Biochemist: What is the target, and where does the antibody sit?

Structural biologist: It is leghemoglobin, an oxygen-binding protein from root nodules of the common bean, Phaseolus vulgaris. The modelled site spans several helices and adjoining loops. All structures and binding effects discussed here are computed rather than measured.

Biochemist: Here is the target: GAFTEKQEALVNSSWEAFKGNIPQYSVVFYTSILEKAPAAKNLFSFLANGVDPTNPKLTAHAESLFGLVRDSAAQLRANGAVVADAALGSIHSQKALNDSQFLVVKEALLKTLKEAVGDKWTDELSTALELAYDEFAAGIKKAYA

And the starting antibody Fv: VH: QVQLQESGPGLVKPSETLSLTCTVSGFSIKYKLLHWVRQAPGKGLEWLGVIFNGGPTEYNTPFTSRLTISVDTSKNQFSLKLSSVTAADTAVYYCAREGFDVVAHWGQGTLVTVSS VL: EIVLTQSPDFQSVTPKEKVTITCRASQSVDYALHWYQQKPDQSPKLLIKHISELVSGIPSRFSGSGSGTDFTLTINSLEAEDAATYYCQQDKNLSLTFGQGTKLEIK

Predicted complex (target, then binder):
């Protein structure tokens, strides 16, 4: 029941689609988050004045998150597990992210990649992305402990 | 767990190039904003520059002609080169990385003295 | 360039007193204003991020406030261990700037 070579290839293809227009897809991603969780504006300085695709901090952080999810798929394929980034866990604020916040991010990520992939979106790709994201998120939650 | 460690020569002669490497353990430097900051003896913190995934980069304006920051993801290292140094470049040099969207993880710093 | 100006540069204080340090930005930095503590021969330590968010493990006697261009770090009951230099720092964009620092000493 391990993460398959096909699943990793599908995640990689969606990552390539995202990279095709990082500013555009960064806007889709953070706009989706702010629609469902307006308080995220107060958690990230690059969102304080809205979603500005010319802000290099905004696009760098979007590329970081999507790249880490893609790397999580590679880790799942190679090792059967995702290794937590301990740096993210060691500096968290007094307000740890809750399950609802991880779900908002998940839905925004899937919406963004669906838009980037377009007609090539499939249930099989969706399943692969959810598995990779869920393991990535689980790793982050463990690092909070 | 997470560690950033600066390394390089502690003494550099004037007009030569100061070269430092930050070795990172406990996390991958891939897709991270990676910074260099320095502090001259008895002075405040001075930001030098940032690099993301081999580019884009931003350098503090006074250093744009002399500073190069680079990344080697295969070694989980990033580096600083500062050319044409003078005594004014004597400082403790820190490498650091952003957590989420704020710089929170710092190396312990390394003193570089520029002297004949 | 966004310049951060701290006040005061130096303050000698008595334990258990309230200490206030200000930071003024040359232009709005939104929520991108953070506070660091640095003790001699140590790396800076993040205390407060995004104006008022206390970092995990930092004592509750530290607090931050402000908006736009005017920001304050408050230590409500100074402890001897709080003797250090304090820096504000902005990262509204990729380029960072630090305030010049405020050194606190214990009387």
């Amino acid at each position: 029941g391990a993460f398959t070579e096909k699943q990793e290839a599908l995640v990689n293809s969606s990552w390539e689609a995202f990279k095709g227009n990082i500013p555009q897809y960064s806007v889709v991603f953070y706009t989706s988050i702010l629609e469902k969780a307006p308080a995220a504006k107060n958690l990230f300085s690059f969102l304080a004045n809205g979603v500005d695709p010319t802000n290099p901090k905004l696009t760098a952080h979007a590329e970081s998150l999507f790249g880490l999810v893609r790397d999580s798929a590679a880790q799942l394929r190679a090792n059967g597990a995702v290794v937590a980034d301990a740096a993210l866990g060691s500096i968290h604020s007094q307000k740890a992210l809750n399950d609802s916040q991880f779900l908002v991010v998940k839905e925004a990520l899937l919406k963004t990649l669906k838009e980037a992939v377009g007609d090539k979106w499939t249930d099989e790709l969706s399943t692969a992305l959810e598995l990779a994201y869920d393991e990535f998120a689980a790793g982050i939650k463990k690092a909070y402990a | 767990q997470v560690q950033l460690q600066e390394s390089g020569p502690g003494l550099v002669k004037p007009s030569e190039t100061l070269s430092l490497t930050c070795t990172v353990s406990g996390f991958s430097i891939k897709y991270k904003l990676l910074h260099w900051v320095r502090q001259a003896p008895g002075k405040g913190l001075e930001w030098l520059g940032v690099i993301f995934n081999g580019g884009p980069t931003e350098y503090n304006t006074p250093f744009t002609s002399r500073l190069t920051i680079s990344v080697d993801t295969s070694k989980n290292q990033f580096s600083l080169k500062l050319s044409s140094v003078t005594a004014a470049d004597t400082a403790v040099y820190y490498c650091a990385r952003e957590g989420f969207d704020v710089v929170a993880h710092w190396g312990q710093g390394t003193l570089v003295t520029v002297s004949s | 360039e966004i310049v951060l100006t701290q006040s005061p540069d130096f303050q000698s204080v008595t334990p258990k007193e309230k200490v206030t340090i200000t930071c003024r930005a040359s232009q709005s930095v939104d929520y991108a204003l953070h506070w660091y503590q640095q003790k001699p021969d140590q790396s800076p330590k993040l205390l407060i991020k995004h104006i008022s968010e206390l970092v995990s493990g930092i004592p509750s006697r530290f607090s931050g406030s402000g908006s736009g261009t005017d920001f304050t770090l408050t230590i409500n009951s100074l402890e001897a261990e709080d003797a250090a230099t304090y820096y504000c720092q902005q990262d509204k964009n990729l380029s960072l700037t630090f305030g010049q620092g405020t050194k606190l000493e214990i009387k």

Numbering is sequential along each chain. HC and LC mark the antibody's heavy and light chains, and unmarked residues are the target's. What does HC Leu33Arg do in CDR-H1?

Structural biologist: Predicted affinity falls steeply. Leucine rests against target His61, where a long, charged side chain may fit poorly. The candidate cannot be placed reliably, so that is only an inference.

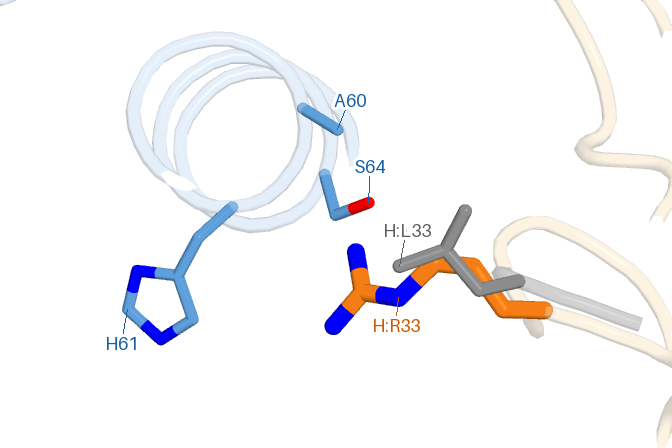
HC Leu33Arg, with the old side chain gray, the new one orange, and target Ala60, His61 and Ser64 blue. Each close-up shows one of several predicted models, with close polar atoms joined by dashes; the text counts only contacts that most of the models share.

Biochemist: And LC Lys92Tyr, in CDR-L3?

Structural biologist: It is strongly disfavored by the calculation. The lysine only grazes target Lys57, and the tyrosine's placement is uncertain, so the contacts don't explain the loss.

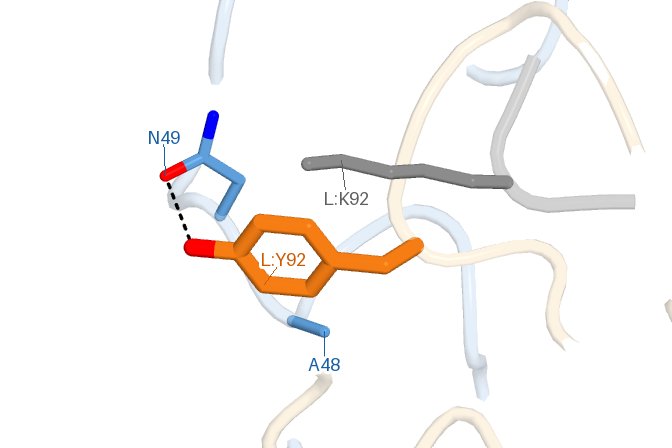
LC Lys92Tyr with target Ala48 and Asn49.

Biochemist: What about HC Phe100Val, in CDR-H3?

Structural biologist: That is predicted to be harmful. Phenylalanine lies against target Leu88 and makes a backbone hydrogen bond with His61. With valine, this candidate has no dependable binding geometry, leaving the cause unclear.

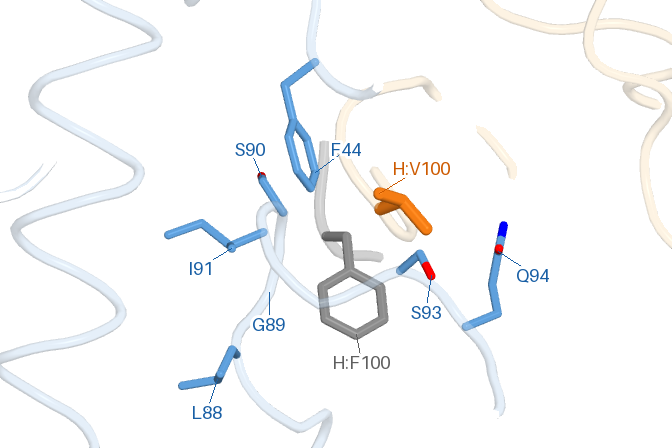
HC Phe100Val with target Phe44, Leu88 and Ile91.

Biochemist: How does HC Glu98Pro fare in the same loop?

Structural biologist: Predicted affinity drops sharply. Glutamate hydrogen-bonds to target His61. Proline lacks that polar side chain and restricts the backbone; either could matter, though the new arrangement is unresolved.

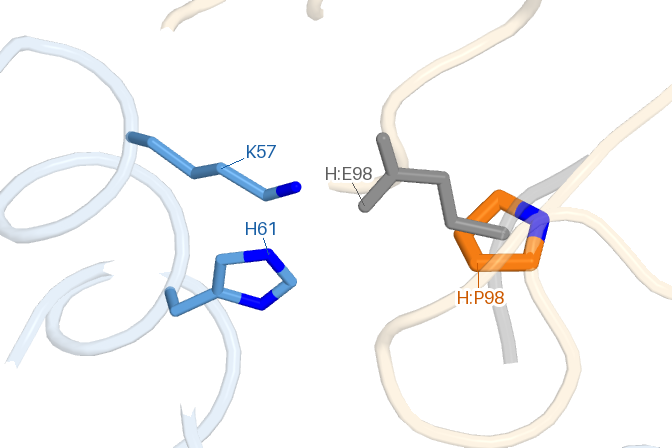
HC Glu98Pro laid onto the earlier design's pose, with target Lys57 and His61.

Biochemist: What happens with HC Tyr31Arg, in CDR-H1?

Structural biologist: The calculation strongly disfavors it. Tyrosine nestles against target Trp15, Ser64 and Gly67, with a backbone hydrogen bond to Ser64. Glycine leaves room on a helix surface that a flat ring may fill better than flexible arginine, whose position here is uncertain.

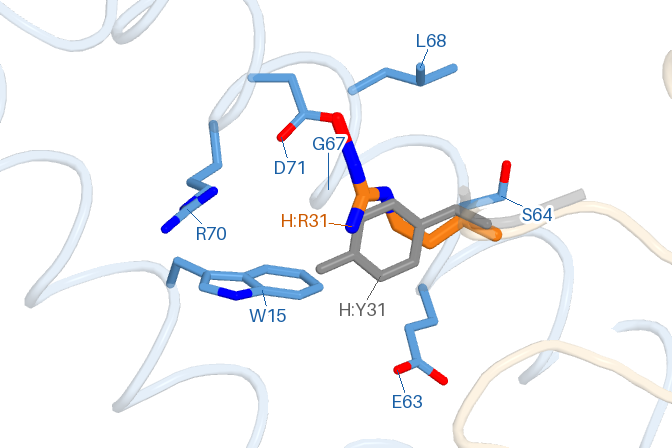
HC Tyr31Arg with target Trp15, Ser64, Gly67 and Arg70.

Biochemist: And LC Tyr31Ser, in CDR-L1?

Structural biologist: It is predicted to be harmless, but offers no gain, so the parent sequence stays. Tyrosine touches and hydrogen-bonds to target Asn42, whereas serine just brushes Ser45. The tyrosine's contacts appear dispensable.

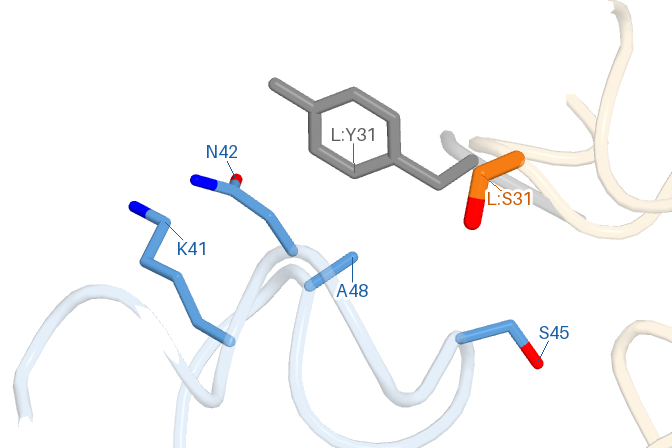
LC Tyr31Ser with target Asn42 and Ser45.

Biochemist: What does HC Phe52His do in CDR-H2?

Structural biologist: It is predicted to be very harmful. Phenylalanine covers target Ala60, Glu63 and Ser64. A smaller, more polar ring may cover that helix face less well, although there is no trustworthy model of its contacts.

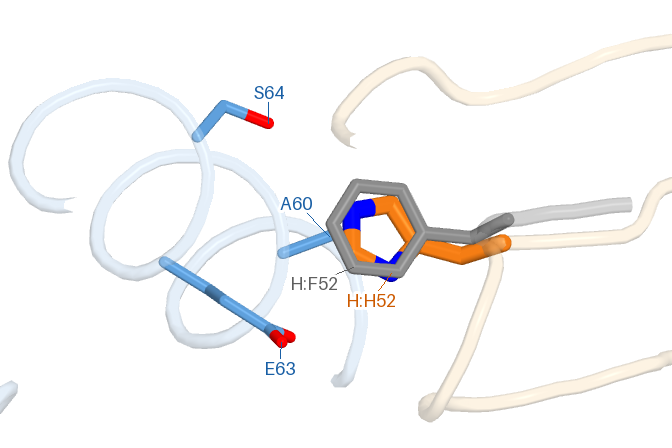
HC Phe52His with target Ala60, Glu63 and Ser64.

Biochemist: How about HC Tyr31Thr?

Structural biologist: Predicted affinity falls a long way, and the candidate's placement is unclear. Threonine keeps a hydroxyl but probably cannot span target Trp15, Ser64 and Gly67. Together with the arginine result, this suggests that the aromatic ring matters.

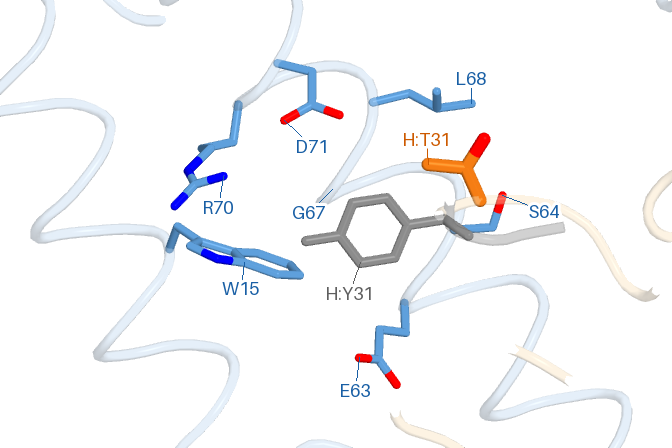
HC Tyr31Thr laid onto the earlier design's pose, with target Trp15, Ser64 and Gly67.

Biochemist: And HC Pro56Lys, in CDR-H2?

Structural biologist: Predicted affinity rises sharply, and this becomes the parent sequence. Proline has no consistent target contact, while lysine forms a salt bridge with Glu63, plausibly the source of the gain. Nearby, HC Asn53 gains a hydrogen bond to the target's Ala60 backbone, and HC Phe52 leaves Glu63. HC Tyr31 and HC Lys32 also reach target Leu68.

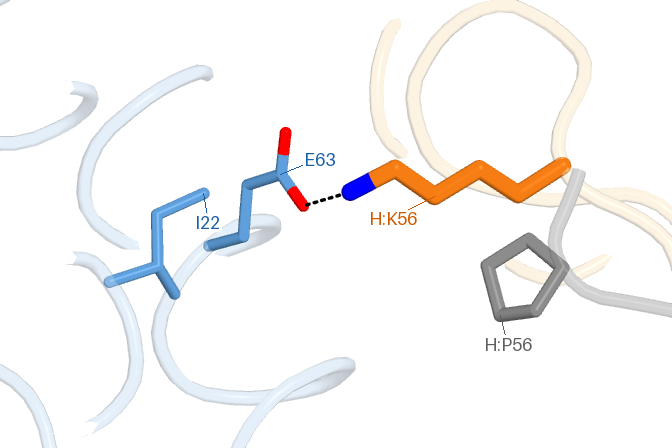
HC Pro56Lys with target Ile22 and Glu63.

Biochemist: What comes of LC Tyr31Ile/Leu54Glu?

Structural biologist: The pair is favored by the calculation and joins the parent sequence. Isoleucine gives up tyrosine's hydrogen bond to target Asn42 and its contact with Ala48, sitting against Asn42 and Ser45. At LC position 54, in CDR-L2, neither residue consistently touches the target in this background. Elsewhere, LC Lys49 and LC Ser56 meet target Ile91, while LC Leu94 loses Ala60. Neither mutation can be credited alone.

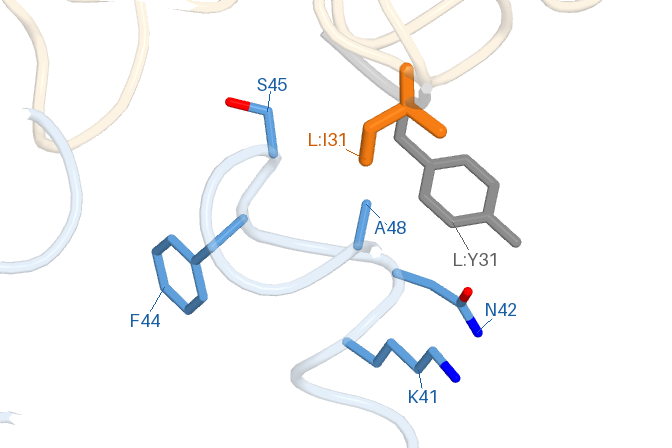
LC Tyr31Ile with target Asn42, Ser45 and Ala48.

Biochemist: What does HC Phe100Val do on this parent sequence?

Structural biologist: Here it is predicted to be about neutral, and it isn't kept. Valine trades the target Leu88 contact and the backbone hydrogen bond with His61 for packing against Phe44 and His92. HC Asp101 gains a salt bridge with target Lys57 and HC Asn53 a hydrogen bond to Glu63, though LC Lys49 loses its bond to His92. These adjustments may compensate, suggesting that the mutation's cost depends on the surrounding sequence.

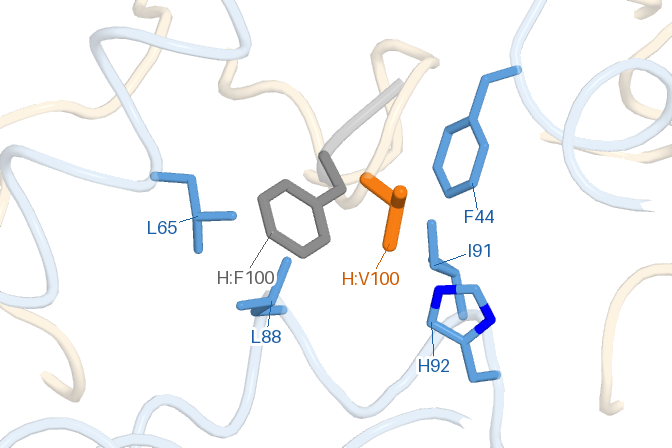
HC Phe100Val with target Phe44, Leu88 and His92.

Biochemist: And HC Leu33Phe?

Structural biologist: It is predicted to be helpful and is carried forward. Leucine touches only target His61, whereas phenylalanine spreads across Ala60, His61 and Ser64. HC Asn53 also gains a hydrogen bond to target Glu63. Given arginine's earlier result, this spot seems to reward a broad nonpolar surface rather than size alone.

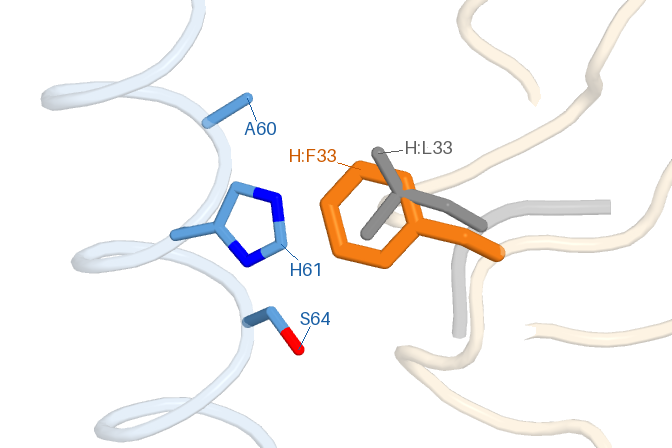
HC Leu33Phe with target Ala60, His61 and Ser64.

Biochemist: How does HC Ala104Asp/LC Val55Glu fare, in CDR-H3 and CDR-L2?

Structural biologist: Predicted affinity falls, so the parent sequence stands. Alanine and valine both contact target Ile91. Aspartate merely skims Ala87, glutamate finds no lasting partner, and HC His105 loses its hold on Ala87. Charges probably suit the hydrophobic Ile91 poorly, but the two mutations' effects cannot be separated.

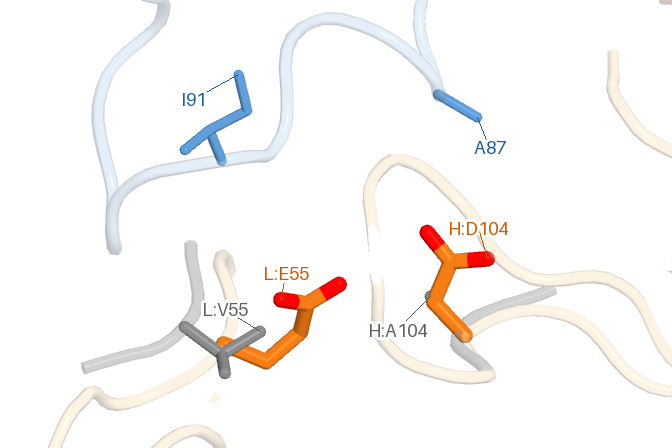
HC Ala104Asp/LC Val55Glu with target Ala87 and Ile91.

Biochemist: What about HC Lys56Leu?

Structural biologist: The calculation heavily disfavors it. The salt bridge with target Glu63 disappears, and leucine scarcely reaches target Pro56 and Ala60. HC Asn53 also loses its bond to the Ala60 backbone. With both proline and leucine far behind lysine, the positive charge looks important.

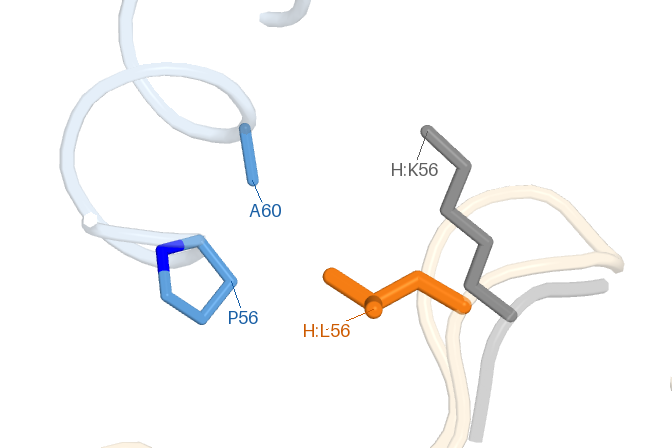
HC Lys56Leu, with the old binder laid onto the new pose, beside target Pro56 and Ala60.

Biochemist: Which candidate ranks best overall?

Structural biologist: The one carrying HC Leu33Phe/Pro56Lys and LC Tyr31Ile/Leu54Glu. Its predicted binding is far better than the start's, and its interface is modelled with confidence.

Its sequence is: VH: QVQLQESGPGLVKPSETLSLTCTVSGFSIKYKFLHWVRQAPGKGLEWLGVIFNGGKTEYNTPFTSRLTISVDTSKNQFSLKLSSVTAADTAVYYCAREGFDVVAHWGQGTLVTVSS VL: EIVLTQSPDFQSVTPKEKVTITCRASQSVDIALHWYQQKPDQSPKLLIKHISEEVSGIPSRFSGSGSGTDFTLTINSLEAEDAATYYCQQDKNLSLTFGQGTKLEIK

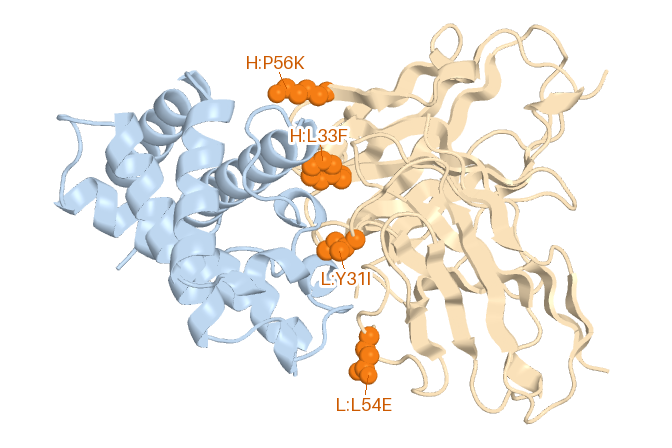
The whole final complex, with the target pale blue, the binder pale orange, and side chains that differ from the start as orange spheres.

Biochemist: So what does this target want from a binder?

Structural biologist: The predictions favor aromatic rings along the target helix from Ala60 to Leu68, supplied by HC Tyr31, HC Phe33 and HC Phe52, plus a positive charge at HC position 56 facing target Glu63. They also favor keeping HC Glu98 and LC Lys92, though each is compared with just one replacement, and the small nonpolar pair HC Ala104 and LC Val55 beside target Ile91.

The model also pairs HC Lys30 with target Asp71, and HC Lys32 and HC Arg97 with Asp85, but no mutation tests those salt bridges. LC position 31 appears tolerant, while HC position 100 accepts valine in only one of two backgrounds.

The calculations argue against arginine at HC positions 31 and 33, smaller polar replacements for HC Tyr31 or HC Phe52, proline at HC position 98, a nonpolar residue at HC position 56, and a pair of acidic side chains beside target Ile91.